Engineer: The target is an anti-sigma factor antagonist from Actinophytocola.

Target sequence: MVVHIEREIHDFVVLTRVHGELDHDSLDQLRRAFATALALATPPFPLVVDLDGVTFLTSAGLNELYLTDQRARARGVDLRIVATRREVLRPMEITRLTDLLDVRETLQDALSTAVTAKQP

Starting binder: NKIKKKLKKLLKKAKKLRKKIRESDSDDEDEEILAFYLIDFFENLIENLDEDFLNFLKIILKRVNVEGEYFKELKEDFEEFVEIMEEQ

Modelled complex:
């Protein structure tokens, strides 16, 4: 089971892009990547996790997303999830995790800060 | 032990639910997905009784709008299990 994780920084927004399967075998790698991303986050700018490369999501993966949101909230960081694939979005919807997490349909929307840095 | 035995009963019920859903032509895809995740949750709890994982399942089951007698029975049995764990 192979997961591939990429990190990008867009201005002050830390983006983590995940490819592959989110399961028990990838959990340590996911947890470390999310912890690093959260450490790099600069409130009030969001932390973005892009799951559109994910092909399969298990209960361990769902749990890690939930825990990451809790950790982000504890540090005053908003977590935004990009998810459009059935393999990710439907499990989140069925378990009602979409009611607890901020799920966005596009990466562009998730990266948006509404701050154009042009204010006085 | 009593805790692991109860988790195995919950897993067995979840597996029976999935089998019944797969045998029915009229079942909703949502029920199949939920049954799959409940099985996965219980398998993980049996292997490693993780407090964070158990708490997450509690939150999920409180929020899920379950239908059907098998889902209701499974949810009730899980709630009983949680009460036992909280008495520890």
């Amino acid at each position: 089971m192979v997961v591939h994780i990429e990190r990008e920084i867009h201005d002050f927004v830390v983006l983590t892009r995940v490819h592959g399967e989110l399961d028990h075998d990838s959990l340590d790698q996911l947890r470390r990547a999310f912890a690093t991303a959260l450490a790099l986050a600069t409130p009030p700018f969001p932390l973005v996790v892009d799951l559109d490369g994910v092909t399969f999501l298990t209960s361990a993966g769902l749990n890690e997303l939930y825990l990451t949101d809790q950790r982000a909230r504890a540090r005053g960081v908003d977590l935004r999830i990009v998810a459009t694939r059935r393999e990710v979005l439907r499990p989140m919807e069925i378990t009602r995790l979409t009611d607890l997490l901020d799920v966005r349909e596009t990466l562009q929307d998730a990266l948006s800060t509404a701050v154009t840095a042009k204010q006085p | 032990n009593k805790i692991k035995k109860k988790l195995k009963k919950l897993l067995k019920k979840a597996k029976k639910l999935r089998k019944k859903i797969r045998e029915s032509d009229s079942d909703d895809e949502d029920e199949e997905i939920l049954a799959f995740y409940l099985i996965d949750f219980f398998e993980n709890l049996i292997e490693n009784l993780d407090e964070d994982f158990l708490n997450f399942l509690k939150i999920i089951l409180k929020r899920v709008n379950v239908e059907g007698e098998y889902f209701k029975e499974l949810k009730e049995d899980f709630e009983e299990f949680v009460e036992i764990m909280e008495e520890q």

Analyst: All structures and binding effects here are computed rather than measured, and may be mistaken.

Engineer: The first round changes the binder's F to I at position 36, in helix 2. The old ring rests against target F56.

Analyst: It is predicted to be harmless, with no gain either. Isoleucine has no lasting target contact, so that aromatic pairing seems dispensable. The starting design remains the reference.

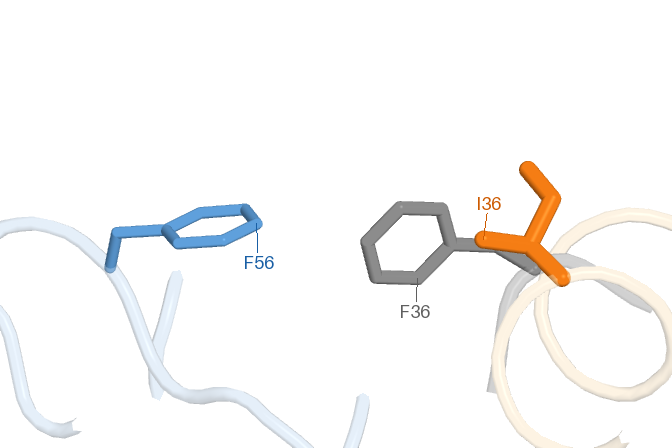
F to I at position 36 beside target F56, with the old side chain gray, the new one orange and target residues blue. These views use one predicted model apiece and draw its polar contacts as dashes; the description keeps to bonds found in a majority of the models.

Engineer: Next come L to V at position 17, S to D at position 26 and N to R at position 44. Only N44, in helix 2, reaches the target, grazing H24 and S59.

Analyst: This combination is predicted to bind worse. R44 brushes only target S59 and the other two still make no contact, which leaves the cause unclear.

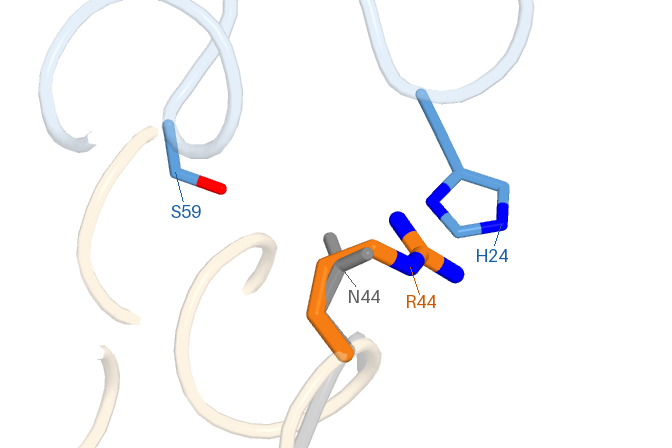
N to R at position 44, with target H24 and S59.

Engineer: What about N to R at position 44, D to N at position 52 and R to N at position 63? In helix 3, D52 touches target L67. R63 forms a salt bridge with target D99, lies against R96 and L100, and hydrogen-bonds to R96 through the backbone.

Analyst: The set is predicted to be harmful. Positions 44 and 52 keep their contacts, but the binder's new N63 only touches target R96. Losing the charge pair is a plausible cause.

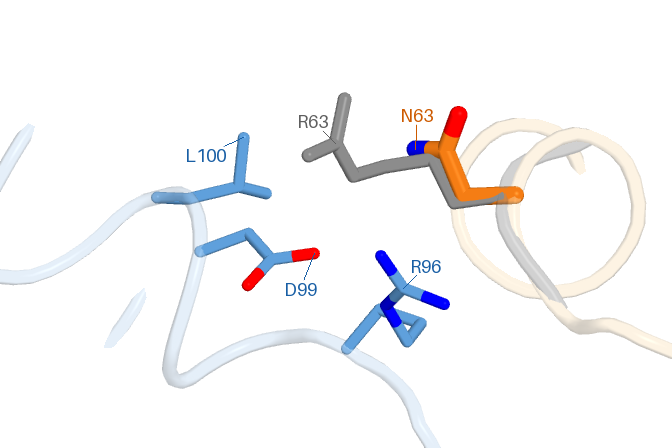
R to N at position 63, with target R96, D99 and L100.

Engineer: Now take F to M at position 41, N to R at position 44 and M to L at position 85. F41 sits against target S59, while M85, in helix 4, is off the interface.

Analyst: This design is predicted to bind better and becomes the reference, with all three mutations carried forward. M41 still meets target S59, R44 grazes A60 as well as H24 and S59, and binder I60 gains target L97. Flexible methionine may fit more easily than a ring, but no single mutation can take the credit.

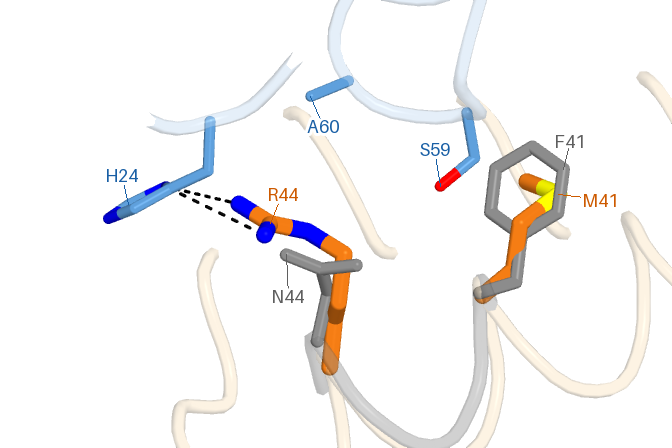
N to R at position 44 and F to M at position 41, with target H24, S59 and A60.

Engineer: Around the end of helix 3, consider I to W at position 60, R to L at position 63 and V to L at position 64. I60 touches target T95 and L97, R63 pairs with D99, and V64 touches T95.

Analyst: Predicted binding is worse. W60 hydrogen-bonds to the target T95 backbone, L64 keeps T95, and a few contacts appear elsewhere. L63 retains the backbone bond and target L100 but cannot pair with D99, which may outweigh those gains.

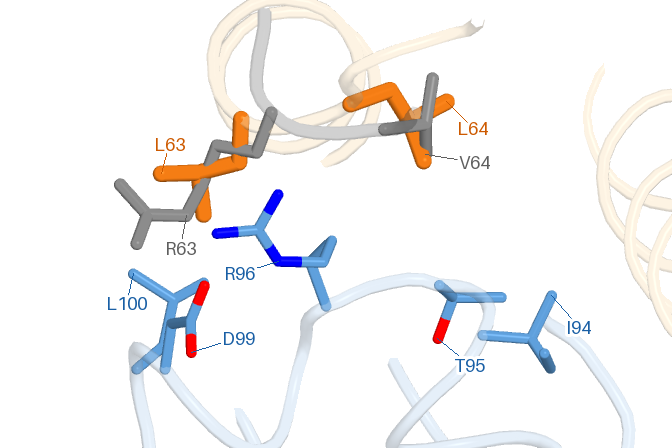
R to L at position 63 and V to L at position 64, with target I94, T95, R96, D99 and L100.

Engineer: Suppose we make R to L at position 44, R to V at position 63 and V to R at position 64. The old residues contact the target around H24, D99 and T95, respectively.

Analyst: That is predicted to bind far worse. L44 settles against target H24, but V63 keeps only R96, and R64 brings its positive charge near that same arginine. Repulsion probably compounds the missing salt bridge.

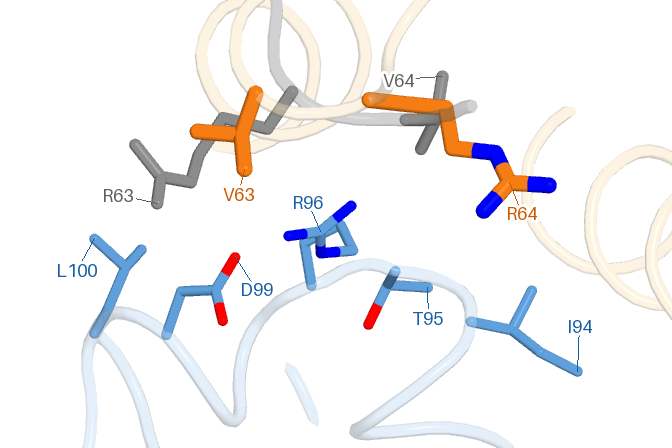
R to V at position 63 and V to R at position 64, with target I94, T95, R96, D99 and L100.

Engineer: How does E to L at position 86 fare? This helix 4 glutamate has no stable target contact.

Analyst: The mutation is predicted to be very harmful. Leucine makes no contact either, yet binder E29 loses its salt bridge to target R86, and binder D30 and F36 lose packing. The effect looks indirect, perhaps through a shift in the binder's helices.

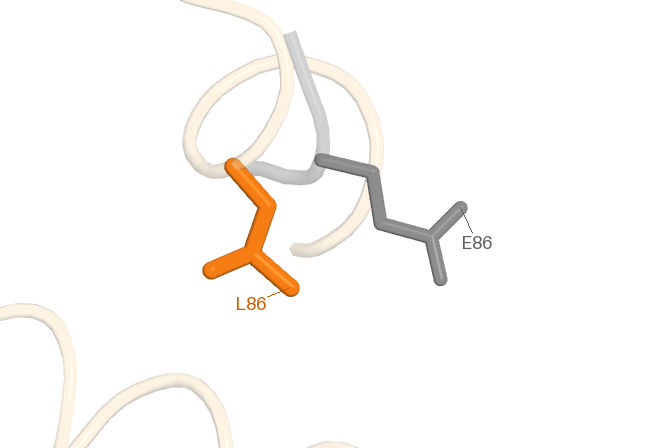
E to L at position 86, with the old binder laid onto the new pose and no target residue near enough to draw.

Engineer: Then there is F to H at position 56, in helix 3. The phenylalanine nestles among target L62, N63, Y66 and L97.

Analyst: Histidine is predicted to bind worse. It hydrogen-bonds to target N63 and keeps L62 and Y66, but not L97. A polar ring probably suits this largely hydrophobic patch less well.

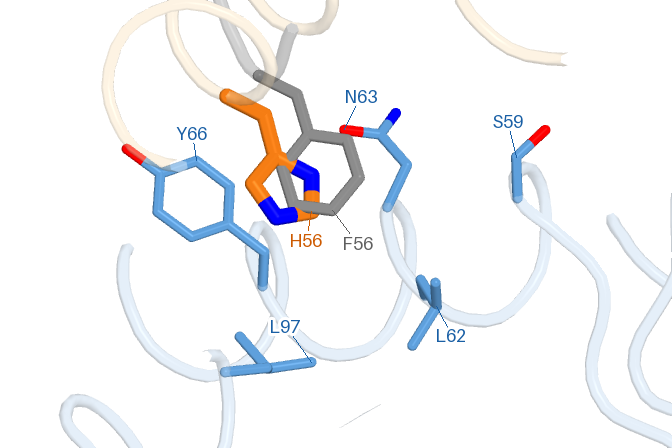
F to H at position 56, with target S59, L62, N63, Y66 and L97.

Engineer: Another round combines E to A at position 29, M to H at position 41 and R to F at position 63. E29 and R63 pair with target R86 and D99, and M41 touches S59.

Analyst: Binding is predicted to be much worse. No reliable pose emerges, so the new contacts are unknown, though removing two salt bridges could contribute.

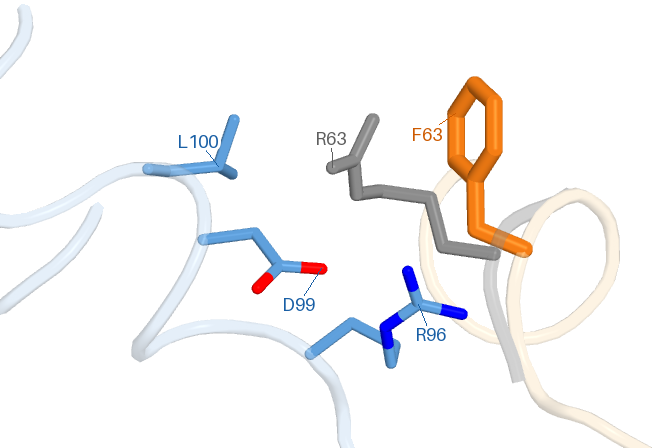
R to F at position 63, with target R96, D99 and L100.

Engineer: What does R to E at position 63 do alone? It replaces the partner of target D99.

Analyst: It is predicted to do great harm. Glutamate touches only target R96, without the salt bridge, backbone bond or L100 contact. This isolates the position and suggests that a long, positive side chain belongs opposite D99.

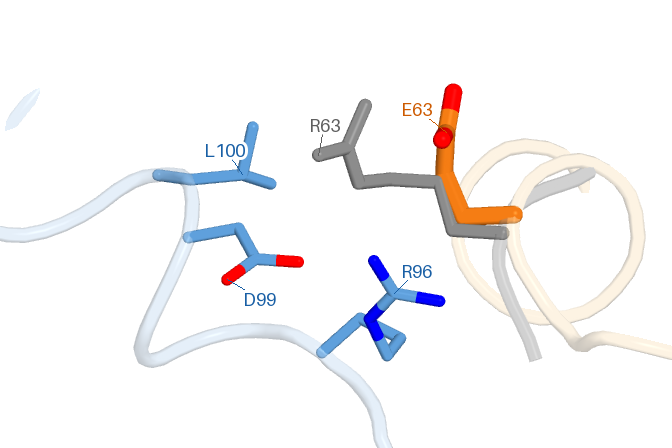
R to E at position 63, with target R96, D99 and L100.

Engineer: Consider R to N at position 44, F to E at position 71 and E to K at position 86. R44 skims target H24, S59 and A60, while the helix 4 pair makes no contact.

Analyst: Together they are predicted to bind much worse. N44 just brushes target S59, and the others remain off the interface. The contacts explain little, although replacing phenylalanine with a charge might disturb the binder's fold.

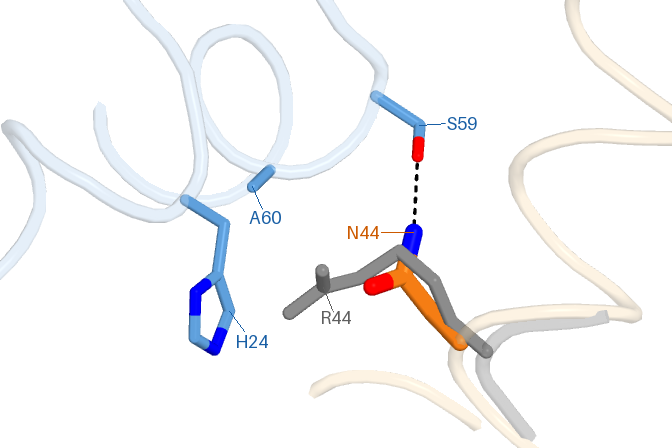
R to N at position 44, with target H24, S59 and A60.

Engineer: And F to I at position 53? That helix 3 ring lies against target S59 and N63.

Analyst: The prediction is far worse binding. Isoleucine loses target S59 and scarcely reaches N63, so the ring's length and broad face seem to matter.

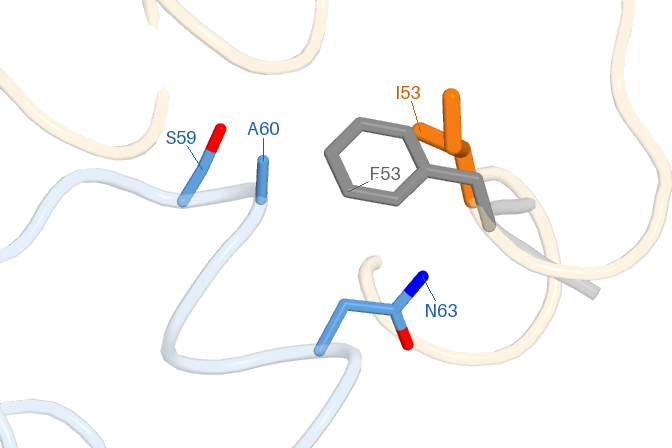
F to I at position 53, with target S59, A60 and N63.

Engineer: Take L to I at position 34, D to V at position 40 and I to V at position 59. L34 touches target I94, D40 hydrogen-bonds to the side chain and backbone of S59, and I59 meets Y66.

Analyst: These are predicted to be very harmful, leaving no trustworthy pose. Valine cannot make aspartate's side-chain hydrogen bonds, and branching near the backbone can weaken helices, but the blame cannot be divided.

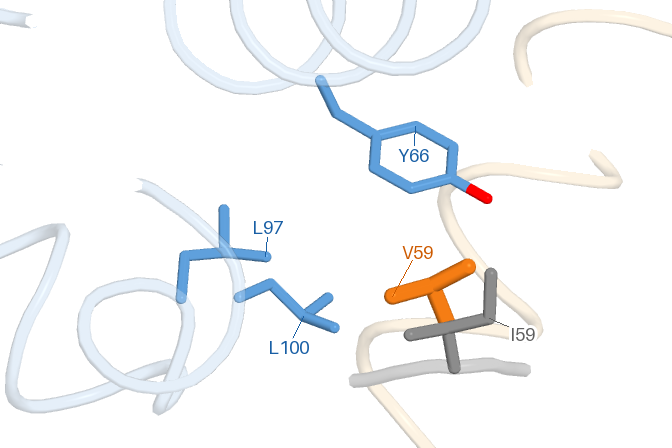
I to V at position 59, with target Y66, L97 and L100.

Engineer: What of E to I at position 29, I to M at position 33 and R to A at position 63? I33 rests on target I94, and the other two form the salt bridges to R86 and D99.

Analyst: The design is predicted to bind worse. M33 spreads across target R90, P91 and I94, but I29 loses contact and A63 keeps only R96. The extra packing apparently cannot replace two charge pairs.

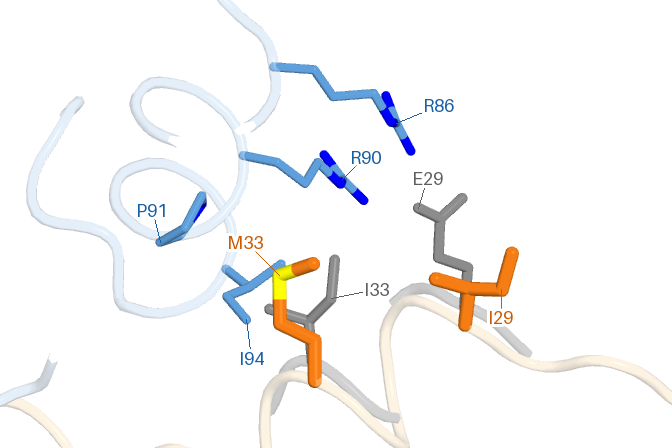
I to M at position 33 and E to I at position 29, with target R86, R90, P91 and I94.

Engineer: Early in helix 2, we have E to Q at position 29, D to P at position 30 and L to A at position 34. The acids pair with target R86 and R90, and both D30 and L34 touch I94.

Analyst: A large loss of binding is predicted. Both salt bridges vanish, and although P30 still touches target I94, A34 hardly does. Lost charge and reduced hydrophobic cover may both contribute.

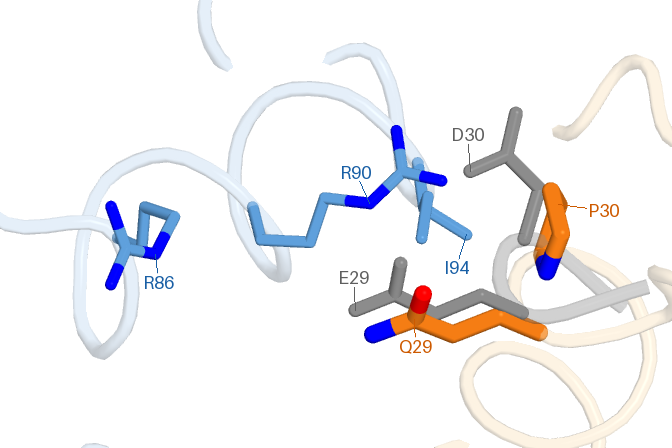
D to P at position 30 and E to Q at position 29, with target R86, R90 and I94.

Engineer: How about F to V at position 56, replacing the ring among target L62, N63, Y66 and L97?

Analyst: Valine is predicted to bind far worse. It touches target N63, Y66 and L67 but misses L62 and L97, while binder Y37 loses its hydrogen bond to the target L57 backbone. Alongside histidine, this suggests the site needs both bulk and hydrophobicity.

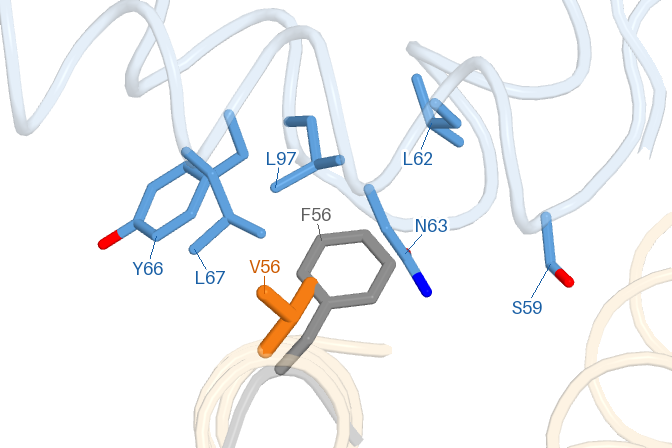
F to V at position 56, with target S59, L62, N63, Y66, L67 and L97.

Engineer: Next is I to T at position 60, where isoleucine lies against target T95 and L97.

Analyst: This is predicted to be helpful, and the design becomes the reference. T60 only grazes target T95, which binder Y37 now reaches, and binder F56 loses target L97. A smaller residue may let its neighbors settle, though the contacts do not clearly explain the gain.

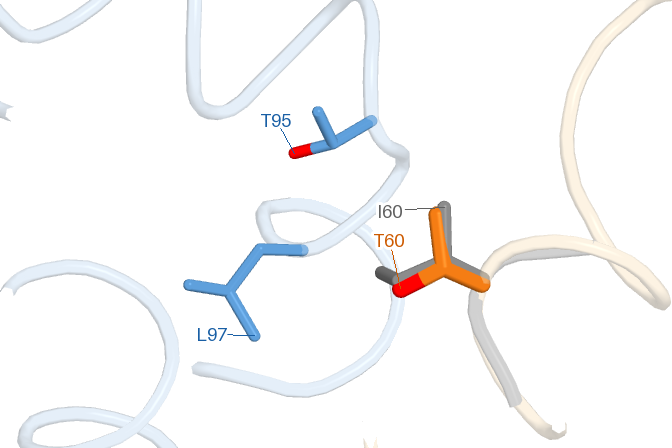
I to T at position 60, with target T95 and L97.

Engineer: Now try E to D at position 32, L to F at position 38 and R to N at position 63. The first two, in helix 2, have no persistent target contact, while R63 pairs with D99.

Analyst: That set is predicted to be very harmful. Binder N63 keeps its packing and backbone bond with target R96 but loses D99 and L100. This fits the earlier replacements there, though D32 and F38, still off the interface, could matter indirectly.

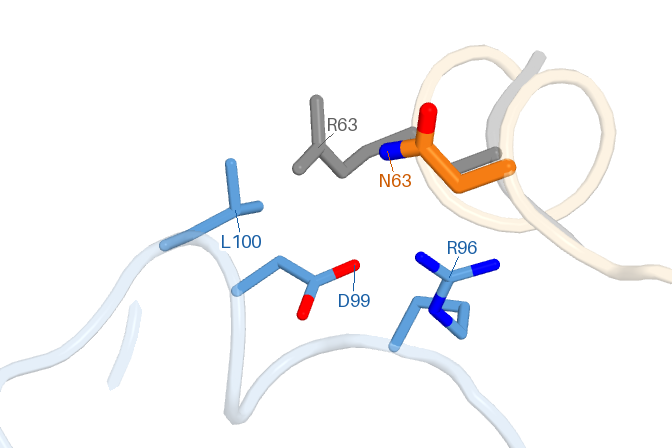
R to N at position 63, with target R96, D99 and L100.

Engineer: Which design is best overall?

Analyst: The one carrying F to M at position 41, N to R at position 44, I to T at position 60 and M to L at position 85. It is predicted to bind better than the start, with a confidently modelled interface.

Final binder: NKIKKKLKKLLKKAKKLRKKIRESDSDDEDEEILAFYLIDMFERLIENLDEDFLNFLKITLKRVNVEGEYFKELKEDFEEFVEILEEQ

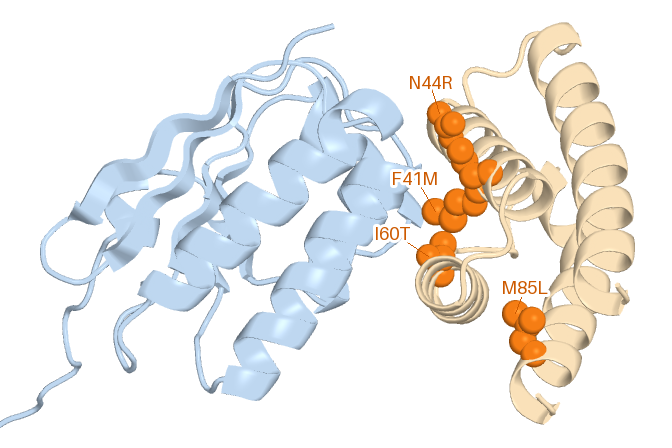
The final complex, with the target pale blue, the binder pale orange and side chains that differ from the start as orange spheres.

Engineer: So what does this target want from a binder?

Analyst: The predictions favor an interface carried by helices 2 and 3. Its clearest needs are phenylalanine at 53 against target S59 and N63, phenylalanine at 56 against target L62, N63 and Y66, and arginine at 63 opposite target D99. Threonine is preferred to isoleucine at 60, and the ring at 36 appears optional.

Combined mutations give weaker support for acids at 29 and 30 facing target R86 and R90, a hydrophobic residue at 34 on I94, and aspartate at 40 bonding to S59. The same goes for M41 and R44, the latter ending up against target H24. Binder Y37 spans the target from L57 to T95, but is never varied.

The predictions argue against smaller or polar residues in place of F53 or F56, removing the salt bridges, and probably a positive charge at 64 near target R96. They also favor keeping binder E86, even though it does not touch the target.